Side-chain preferences of a minibinder against carbon monoxide dehydrogenase

The binder covers a largely hydrophobic surface on carbon monoxide dehydrogenase from Bacillales. Loops and a stretch of helix supply aromatic and aliphatic side chains, while a strand lysine and a polar loop add charge and hydrogen-bonding groups.

The target sequence, possibly one domain of the protein, is: MASSTHIEIVQIGEETLWAFLRNKAEWAQLVPGYLHHELPKEEEMIWVFKGDFGIVEKAVKLQLTIKEIVENKRISFDLVGLSDNINGEGYFEMERVESGGYHLSGYLNMKAGGFLASMINPVLEKFVPQTIEQHVKSMAQHVSQAAV

The starting minibinder, 71 residues long, is: SKEEESRRFIERFQQTAIDFLKAVMAGDKGAKARFEKLYARFKEQATPDELKVLEEDKEEADFVYEVIINQ

The predicted pose of the binder on its target:
């Protein structure tokens, strides 16, 4: 099992940042190695990207299901592997900072549960922090540019 | 029961995949080709439900294989 949180500071208004976080199709496109997404239902997304596992690249195919929405604060979701037994959860969160602007936080947790879990979970320990860091950095850059 | 037969069938494939990965780690350069032939035979015998599980397990084994050969 692997989990990590990454935080960036963004100078943006509350409504604009929240609108971005509420729009999963928009931040889905900012994951490293993005390939495509589908929106079968309002609270669901099929999400496909080329994961960088260090020495190997592999298509990551996930069903994302919205788990909780806390207005102007947090979007939480579950992740279910569509072609493997690698599952997880995550959230994106905004928190106002005293100097102005927001902390934009991303949390990702992933775990392999298949018959090779003991060989895959160590690989996820590097993948998860790297992926959430790059994803949150891209999100922060995106919203900072859009705010201009 | 049919459920027990499916579970044992899947377990046989999983053991085949483990043996394949052990052979790869031991330097057996023919292991991948033999595993592909065995996988094809498992697919021929699988029910539709079993095939879905085999495909997931095969992808998992292939991922670990790629990790091993790139070290």
């Amino acid at each position: 099992m692997a989990s990590s949180t990454h935080i960036e500071i963004v100078q943006i208004g509350e409504e604009t940042l929240w609108a971005f976080l509420r729009n999963k199709a928009e931040w889905a496109q900012l994951v490293p190695g993005y390939l495509h997404h589908e929106l079968p239902k309002e609270e669901e997304m099929i999400w496909v990207f080329k994961g960088d596992f260090g020495i190997v690249e592999k298509a990551v195919k996930l069903q994302l299901t919205i788990k909780e929405i806390v207005e102007n604060k947090r979007i939480s979701f579950d992740l279910v592997g569509l072609s493997d037994n690698i599952n997880g959860e995550g959230y994106f969160e905004m928190e106002r900072v005293e100097s102005g602007g927001y902390h934009l936080s991303g949390y990702l947790n992933m775990k392999a549960g298949g018959f090779l879990a003991s060989m895959i979970n160590p690989v996820l320990e590097k993948f998860v922090p790297q992926t959430i860091e790059q994803h949150v950095k891209s999100m922060a850059q995106h919203v900072s540019q859009a705010a201009v | 029961s049919k459920e027990e037969e499916s579970r044992r069938f899947i377990e046989r494939f999983q053991q085949t995949a483990i043996d394949f990965l052990k052979a790869v780690m031991a330097g057996d350069k023919g292991a991948k080709a033999r595993f592909e032939k065995l996988y094809a035979r498992f697919k021929e015998q699988a029910t539709p439900d079993e095939l879905k599980v085999l495909e997931e397990d095969k992808e998992e084994a292939d991922f670990v294989y790629e990790v091993i050969i790139n070290q």

Binder helix 1 rests against target Phe115 and Leu116. Helix 3 shares these residues and extends across target Ile120, Val123 and the segment from Phe53 to Lys58. Each candidate carries substitutions in the binder and is compared with the parent sequence, the best design up to that point. All structures here are computed, so every effect on binding is a prediction rather than a measurement.

1. Gln14Phe with Glu59Asn is predicted to diminish binding greatly. In the parent sequence, Gln14 lies against target Phe115, while Glu59 forms a salt bridge with target Lys58 and a hydrogen bond to target Ser83, despite the like charge of nearby Asp84. Asparagine cannot supply that salt bridge, but the candidate has no reliable pose, and the loss cannot be assigned to either substitution.

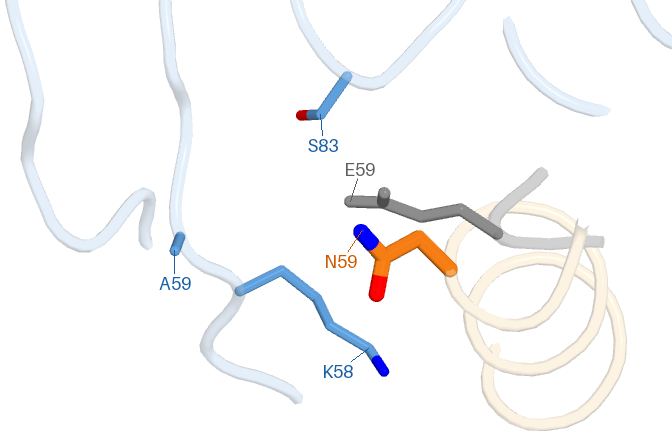
Glu59Asn is shown with the old side chain in gray, the new one in orange, and target Lys58, Ala59 and Ser83 in blue. Throughout, dashed lines are the polar contacts of just the one model drawn; the discussion ignores those that don't recur across predictions.

2. Phe63Leu with Val67Leu, both in helix 3, is predicted to be harmless, though it brings no gain and is not kept. Leu63 still meets target Lys58 and Ile120 but loses Phe53 and Val123. Leu67 settles against target Val56 and Val123, which valine only grazes, and binder Glu56 gains contact with target Asp84. The larger side chain at 67 may compensate for the smaller one at 63.

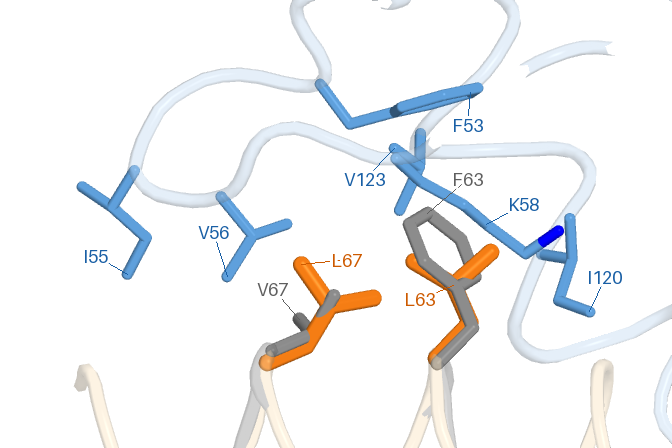
Phe63Leu and Val67Leu are shown with target Phe53, Ile55, Val56, Lys58, Ile120 and Val123.

3. Met25Trp, in helix 1, is predicted to boost binding. The methionine only brushes target Met119, and the tryptophan has no consistent partner on the target. Binder Leu21 gains contact with target Met119, while binder Glu60 and Phe63 withdraw from target Ile120, and Glu60 also from target Leu116. These shifts do not clearly explain the gain. Trp25 enters the parent sequence.

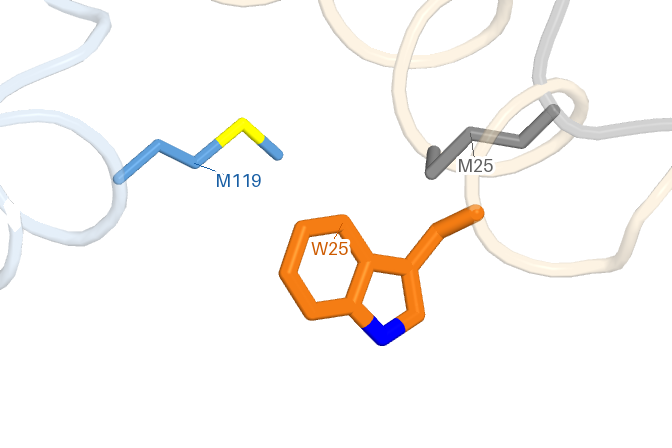
Met25Trp is shown beside target Met119.

4. Glu59Ala is predicted to be harmful. The salt bridge from helix 3 to target Lys58 disappears, leaving a methyl group that scarcely reaches target Ser83. Binder Glu60 gains contact with target Gly114, Phe115 and Ile120, but binder Leu21 loses target Met119 and binder Phe63 loses target Val56. The missing charge pair is a plausible cause, and Glu59 stays.

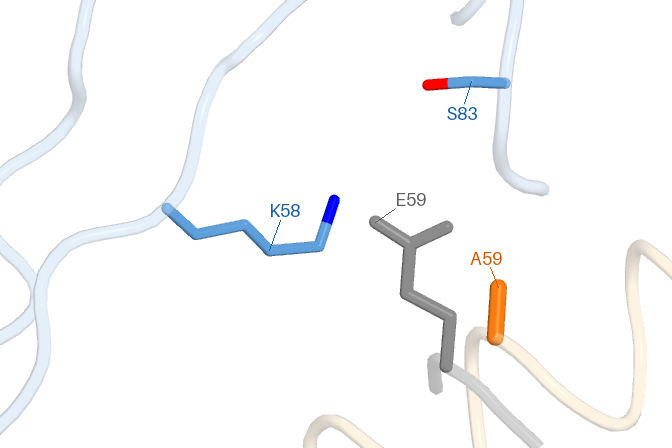
Glu59Ala is shown with target Lys58 and Ser83.

5. Together, Lys52Ala and Glu66Gln are predicted to leave binding about the same. Position 52 of helix 3 has no lasting contact with the target in either form, and Gln66 rests on target Val56 as glutamate does. That contact probably needs no charge. The parent sequence is unchanged.

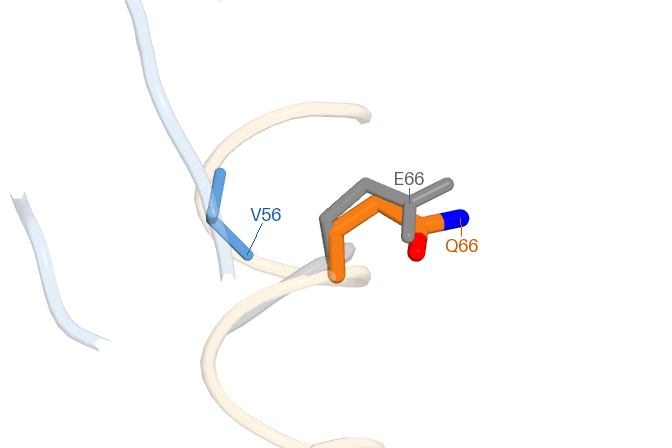
Glu66Gln is shown beside target Val56.

6. Gln14Ile with Ile18Leu is predicted to be very harmful. Both original helix 1 residues lie against target Phe115, and the candidate cannot be placed on the target with confidence. Although both replacements are hydrophobic, their branching may fit the ring poorly. Their separate effects are unknown, and neither is kept.

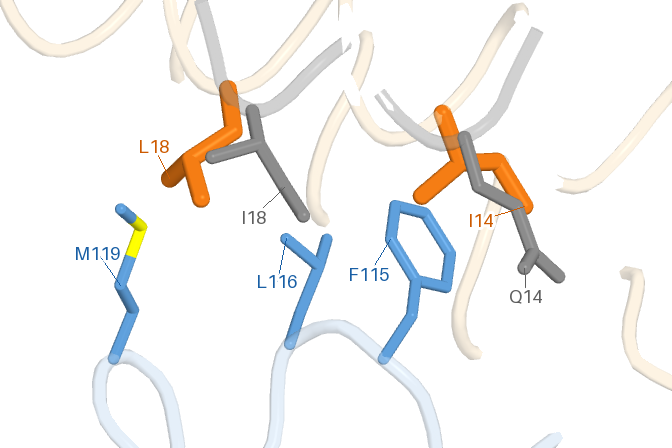
Gln14Ile and Ile18Leu, laid onto the pose of the parent sequence, are shown with target Phe115, Leu116 and Met119.

7. On its own, Gln14Met is predicted to diminish binding. Methionine meets target Phe115 as glutamine does, so the contacts do not account for the decline. A polar tip may suit this position better than a wholly nonpolar side chain. Gln14 remains.

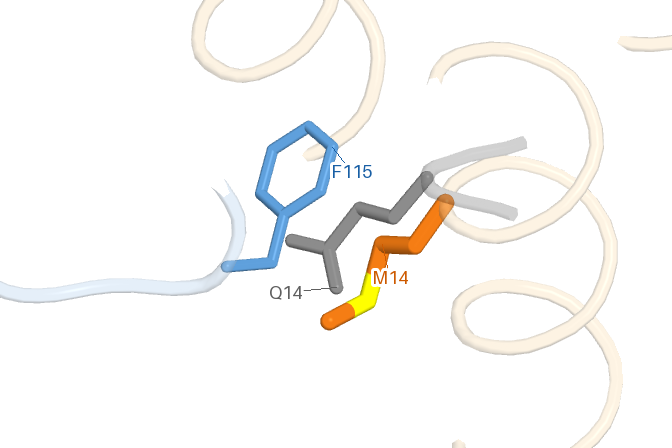
Gln14Met is shown beside target Phe115.

8. Glu60Phe, in helix 3, is predicted to be harmful. In the current parent sequence, Glu60 accepts a hydrogen bond from the backbone of target Asn85. Phenylalanine instead presses against target Asp84, Leu116 and Ile120, while binder Phe63 loses target Val56. The added hydrophobic contact apparently fails to repay these losses, and Glu60 is retained.

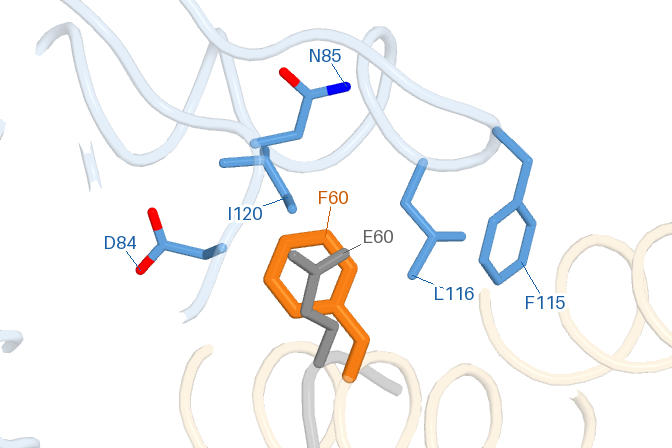
Glu60Phe is shown with target Asp84, Asn85, Phe115, Leu116 and Ile120.

9. Lys22Asn with Glu56His is predicted to boost binding. In helix 1, position 22 only skims target Met119 before and after. In helix 3, Glu56 has no steady partner, whereas His56 forms a hydrogen bond to the backbone of target Ser83. This bond, and the removal of a negative charge near target Asp84, may explain the gain, although neither substitution is tested alone. Both join the parent sequence.

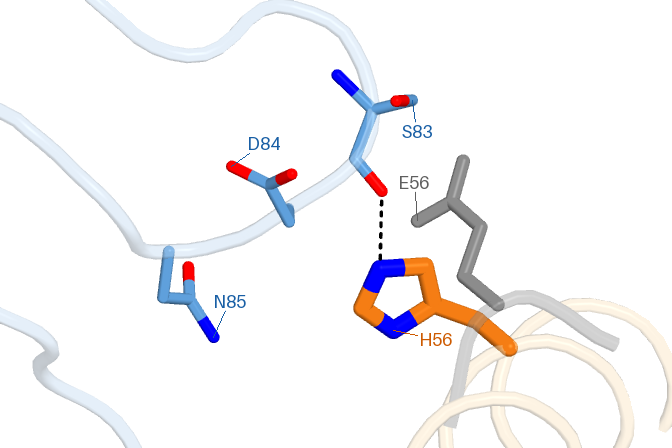
Glu56His is shown with target Ser83, Asp84 and Asn85.

10. Combining Ile18Val and Phe63Met is predicted to diminish binding sharply. The smaller Val18 still touches target Phe115. Phe63 spans target Phe53, Val56 and Lys58, but Met63 holds only Lys58, which suggests that a flexible chain covers this patch less well than a broad ring. The shortening at 18 may also contribute, and the pair is dropped.

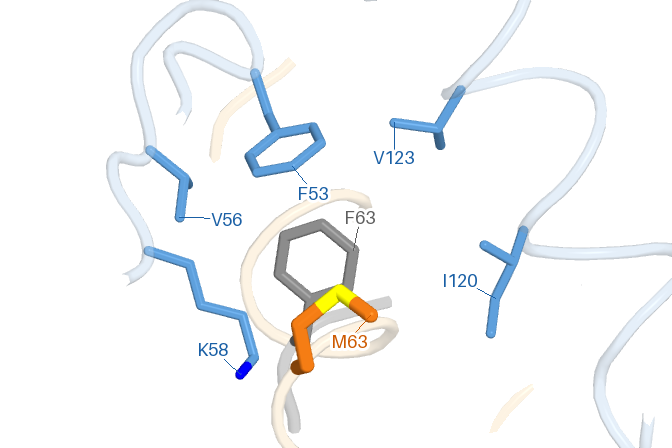
Phe63Met is shown with target Phe53, Val56, Lys58, Ile120 and Val123.

11. Gln14Met with Asn22Ile is predicted to be highly harmful. In the parent sequence, Gln14 contacts target Phe115 and Asn22 grazes target Met119; the candidate yields no dependable pose for comparison. Gln14Met alone costs less in candidate 7, so Ile22 may add to the damage, although the parent sequence has since changed. Neither is adopted.

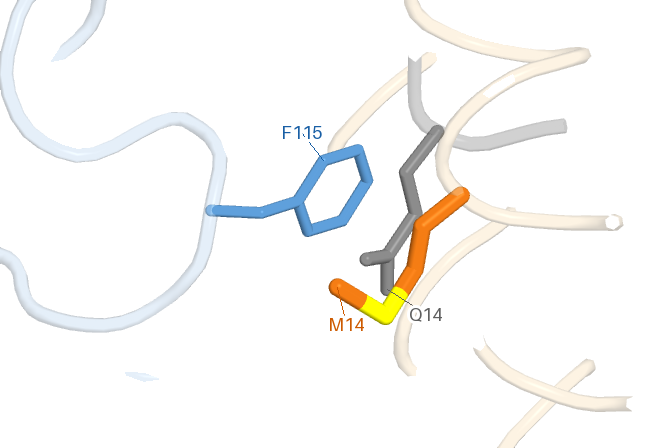
Gln14Met is shown with target Phe115.

12. Glu60Arg with Glu66Asp is predicted to diminish binding. Glu60 now touches the target only lightly, whereas Arg60 forms a salt bridge with target Asp84. However, the shorter Asp66 hardly reaches target Val56, and binder Asn70 loses that residue too. Poorer coverage of Val56 may outweigh the new charge pair, or arginine may itself fit badly. The parent sequence stands.

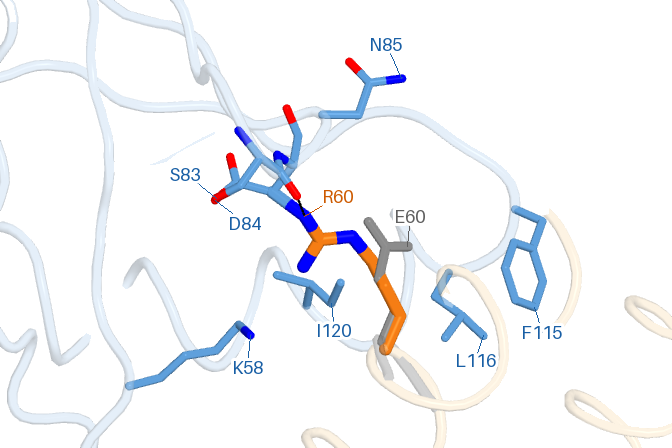
Glu60Arg is shown with target residues including Lys58, Ser83, Asp84 and Asn85.

13. Asn22Asp with Trp25Met is predicted to be neutral for binding. Asp22 remains at the fringe of target Met119, the restored Met25 packs against that residue, and binder Asn70 loses target Val56. These changes may offset one another, and tryptophan appears dispensable in this setting. Neither substitution is carried forward.

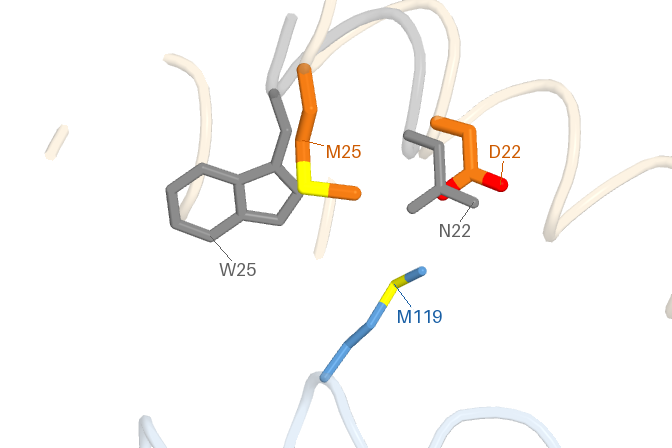
Asn22Asp and Trp25Met are shown beside target Met119.

14. Trp25Lys with Glu66Gln is predicted to be helpful. Lys25 lightly touches target Met119, where tryptophan has no steady contact, and Gln66 preserves the packing on target Val56. The contacts explain little, though lysine may suit an exposed site, and both changes make the binder less negative. The neutral result of candidate 5, which includes Glu66Gln, hints at a role for Lys25 without isolating it. Both enter the parent sequence.

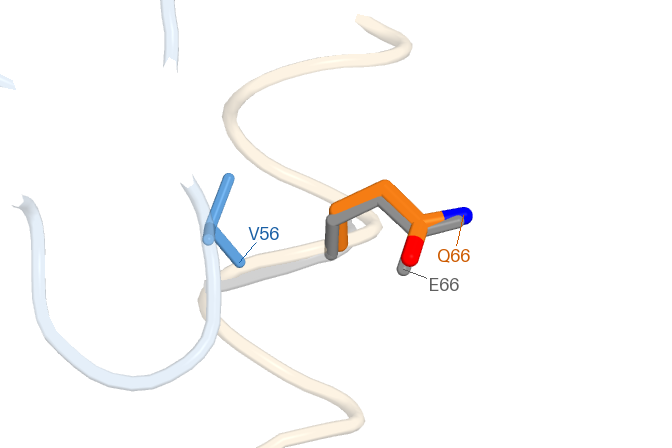
Glu66Gln is shown with target Val56.

15. Phe63Met with Gln66His is predicted to diminish binding severely. Met63 contacts target Ile120 in place of Phe53, Val56 and Lys58, and His66 makes only glancing contact with target Val56. As in candidate 10, uncovering this part of the target is a likely cause, though methionine is again not tested alone. The pair is rejected.

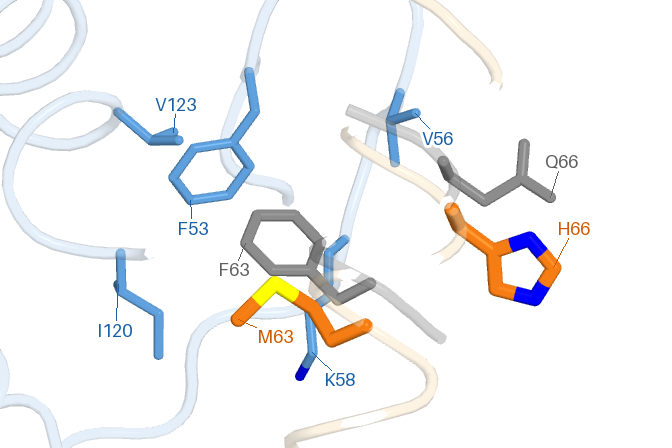
Phe63Met and Gln66His are shown with target Phe53, Val56, Lys58, Ile120 and Val123.

16. Gln14Glu is predicted to be harmless, with no clear benefit. Glutamate has nearly the shape of glutamine and likewise lies against target Phe115. Set beside the result for methionine, this suggests that shape and polarity matter more here than charge. Gln14 is kept.

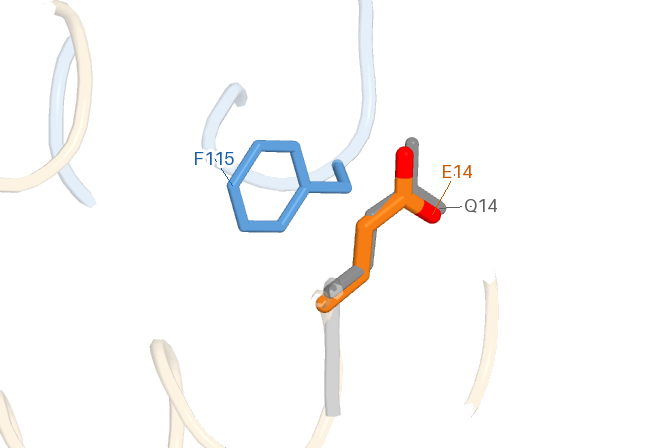
Gln14Glu is shown beside target Phe115.

The best design overall is candidate 14, which differs from the start by Lys22Asn, Met25Lys, Glu56His and Glu66Gln. It is predicted to bind far better than the start, and its interface is modelled with confidence.

Its sequence is: SKEEESRRFIERFQQTAIDFLNAVKAGDKGAKARFEKLYARFKEQATPDELKVLEHDKEEADFVYQVIINQ

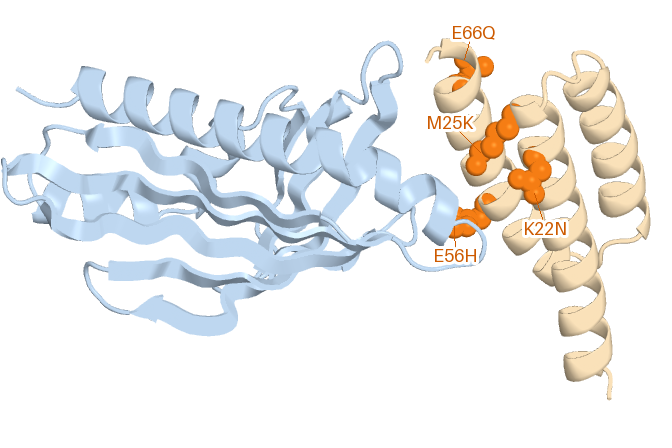
The final complex is shown with the target in pale blue, the binder in pale orange, and side chains that differ from the start as orange spheres.

The predictions favor a binder that surrounds target Phe115 with Gln14, Ala17, Ile18 and Asp57, and covers target Leu116, Met119 and Ile120 with the aliphatic Leu21 and Val64. Position 14 does best with glutamine or glutamate, and Ile18 is safest left intact. Along helix 3, the models prefer Phe63 across target Phe53, Val56 and Lys58, although leucine is tolerated alongside Leu67. They also favor glutamine or glutamate at 66, long enough to reach target Val56, with binder Asn70 beside target Ile55 and Val56.

At the polar edge, the favored binder offers His56 to the backbone of target Ser83 and keeps the acidic Glu59, although its salt bridge is not among the final contacts. Peripheral positions 22 and 25 accept polar side chains. The predictions argue against hydrophobic replacements at 14, loss of the acid at 59, phenylalanine at 60, and combinations that put methionine at 63 or loosen the contact between position 66 and target Val56.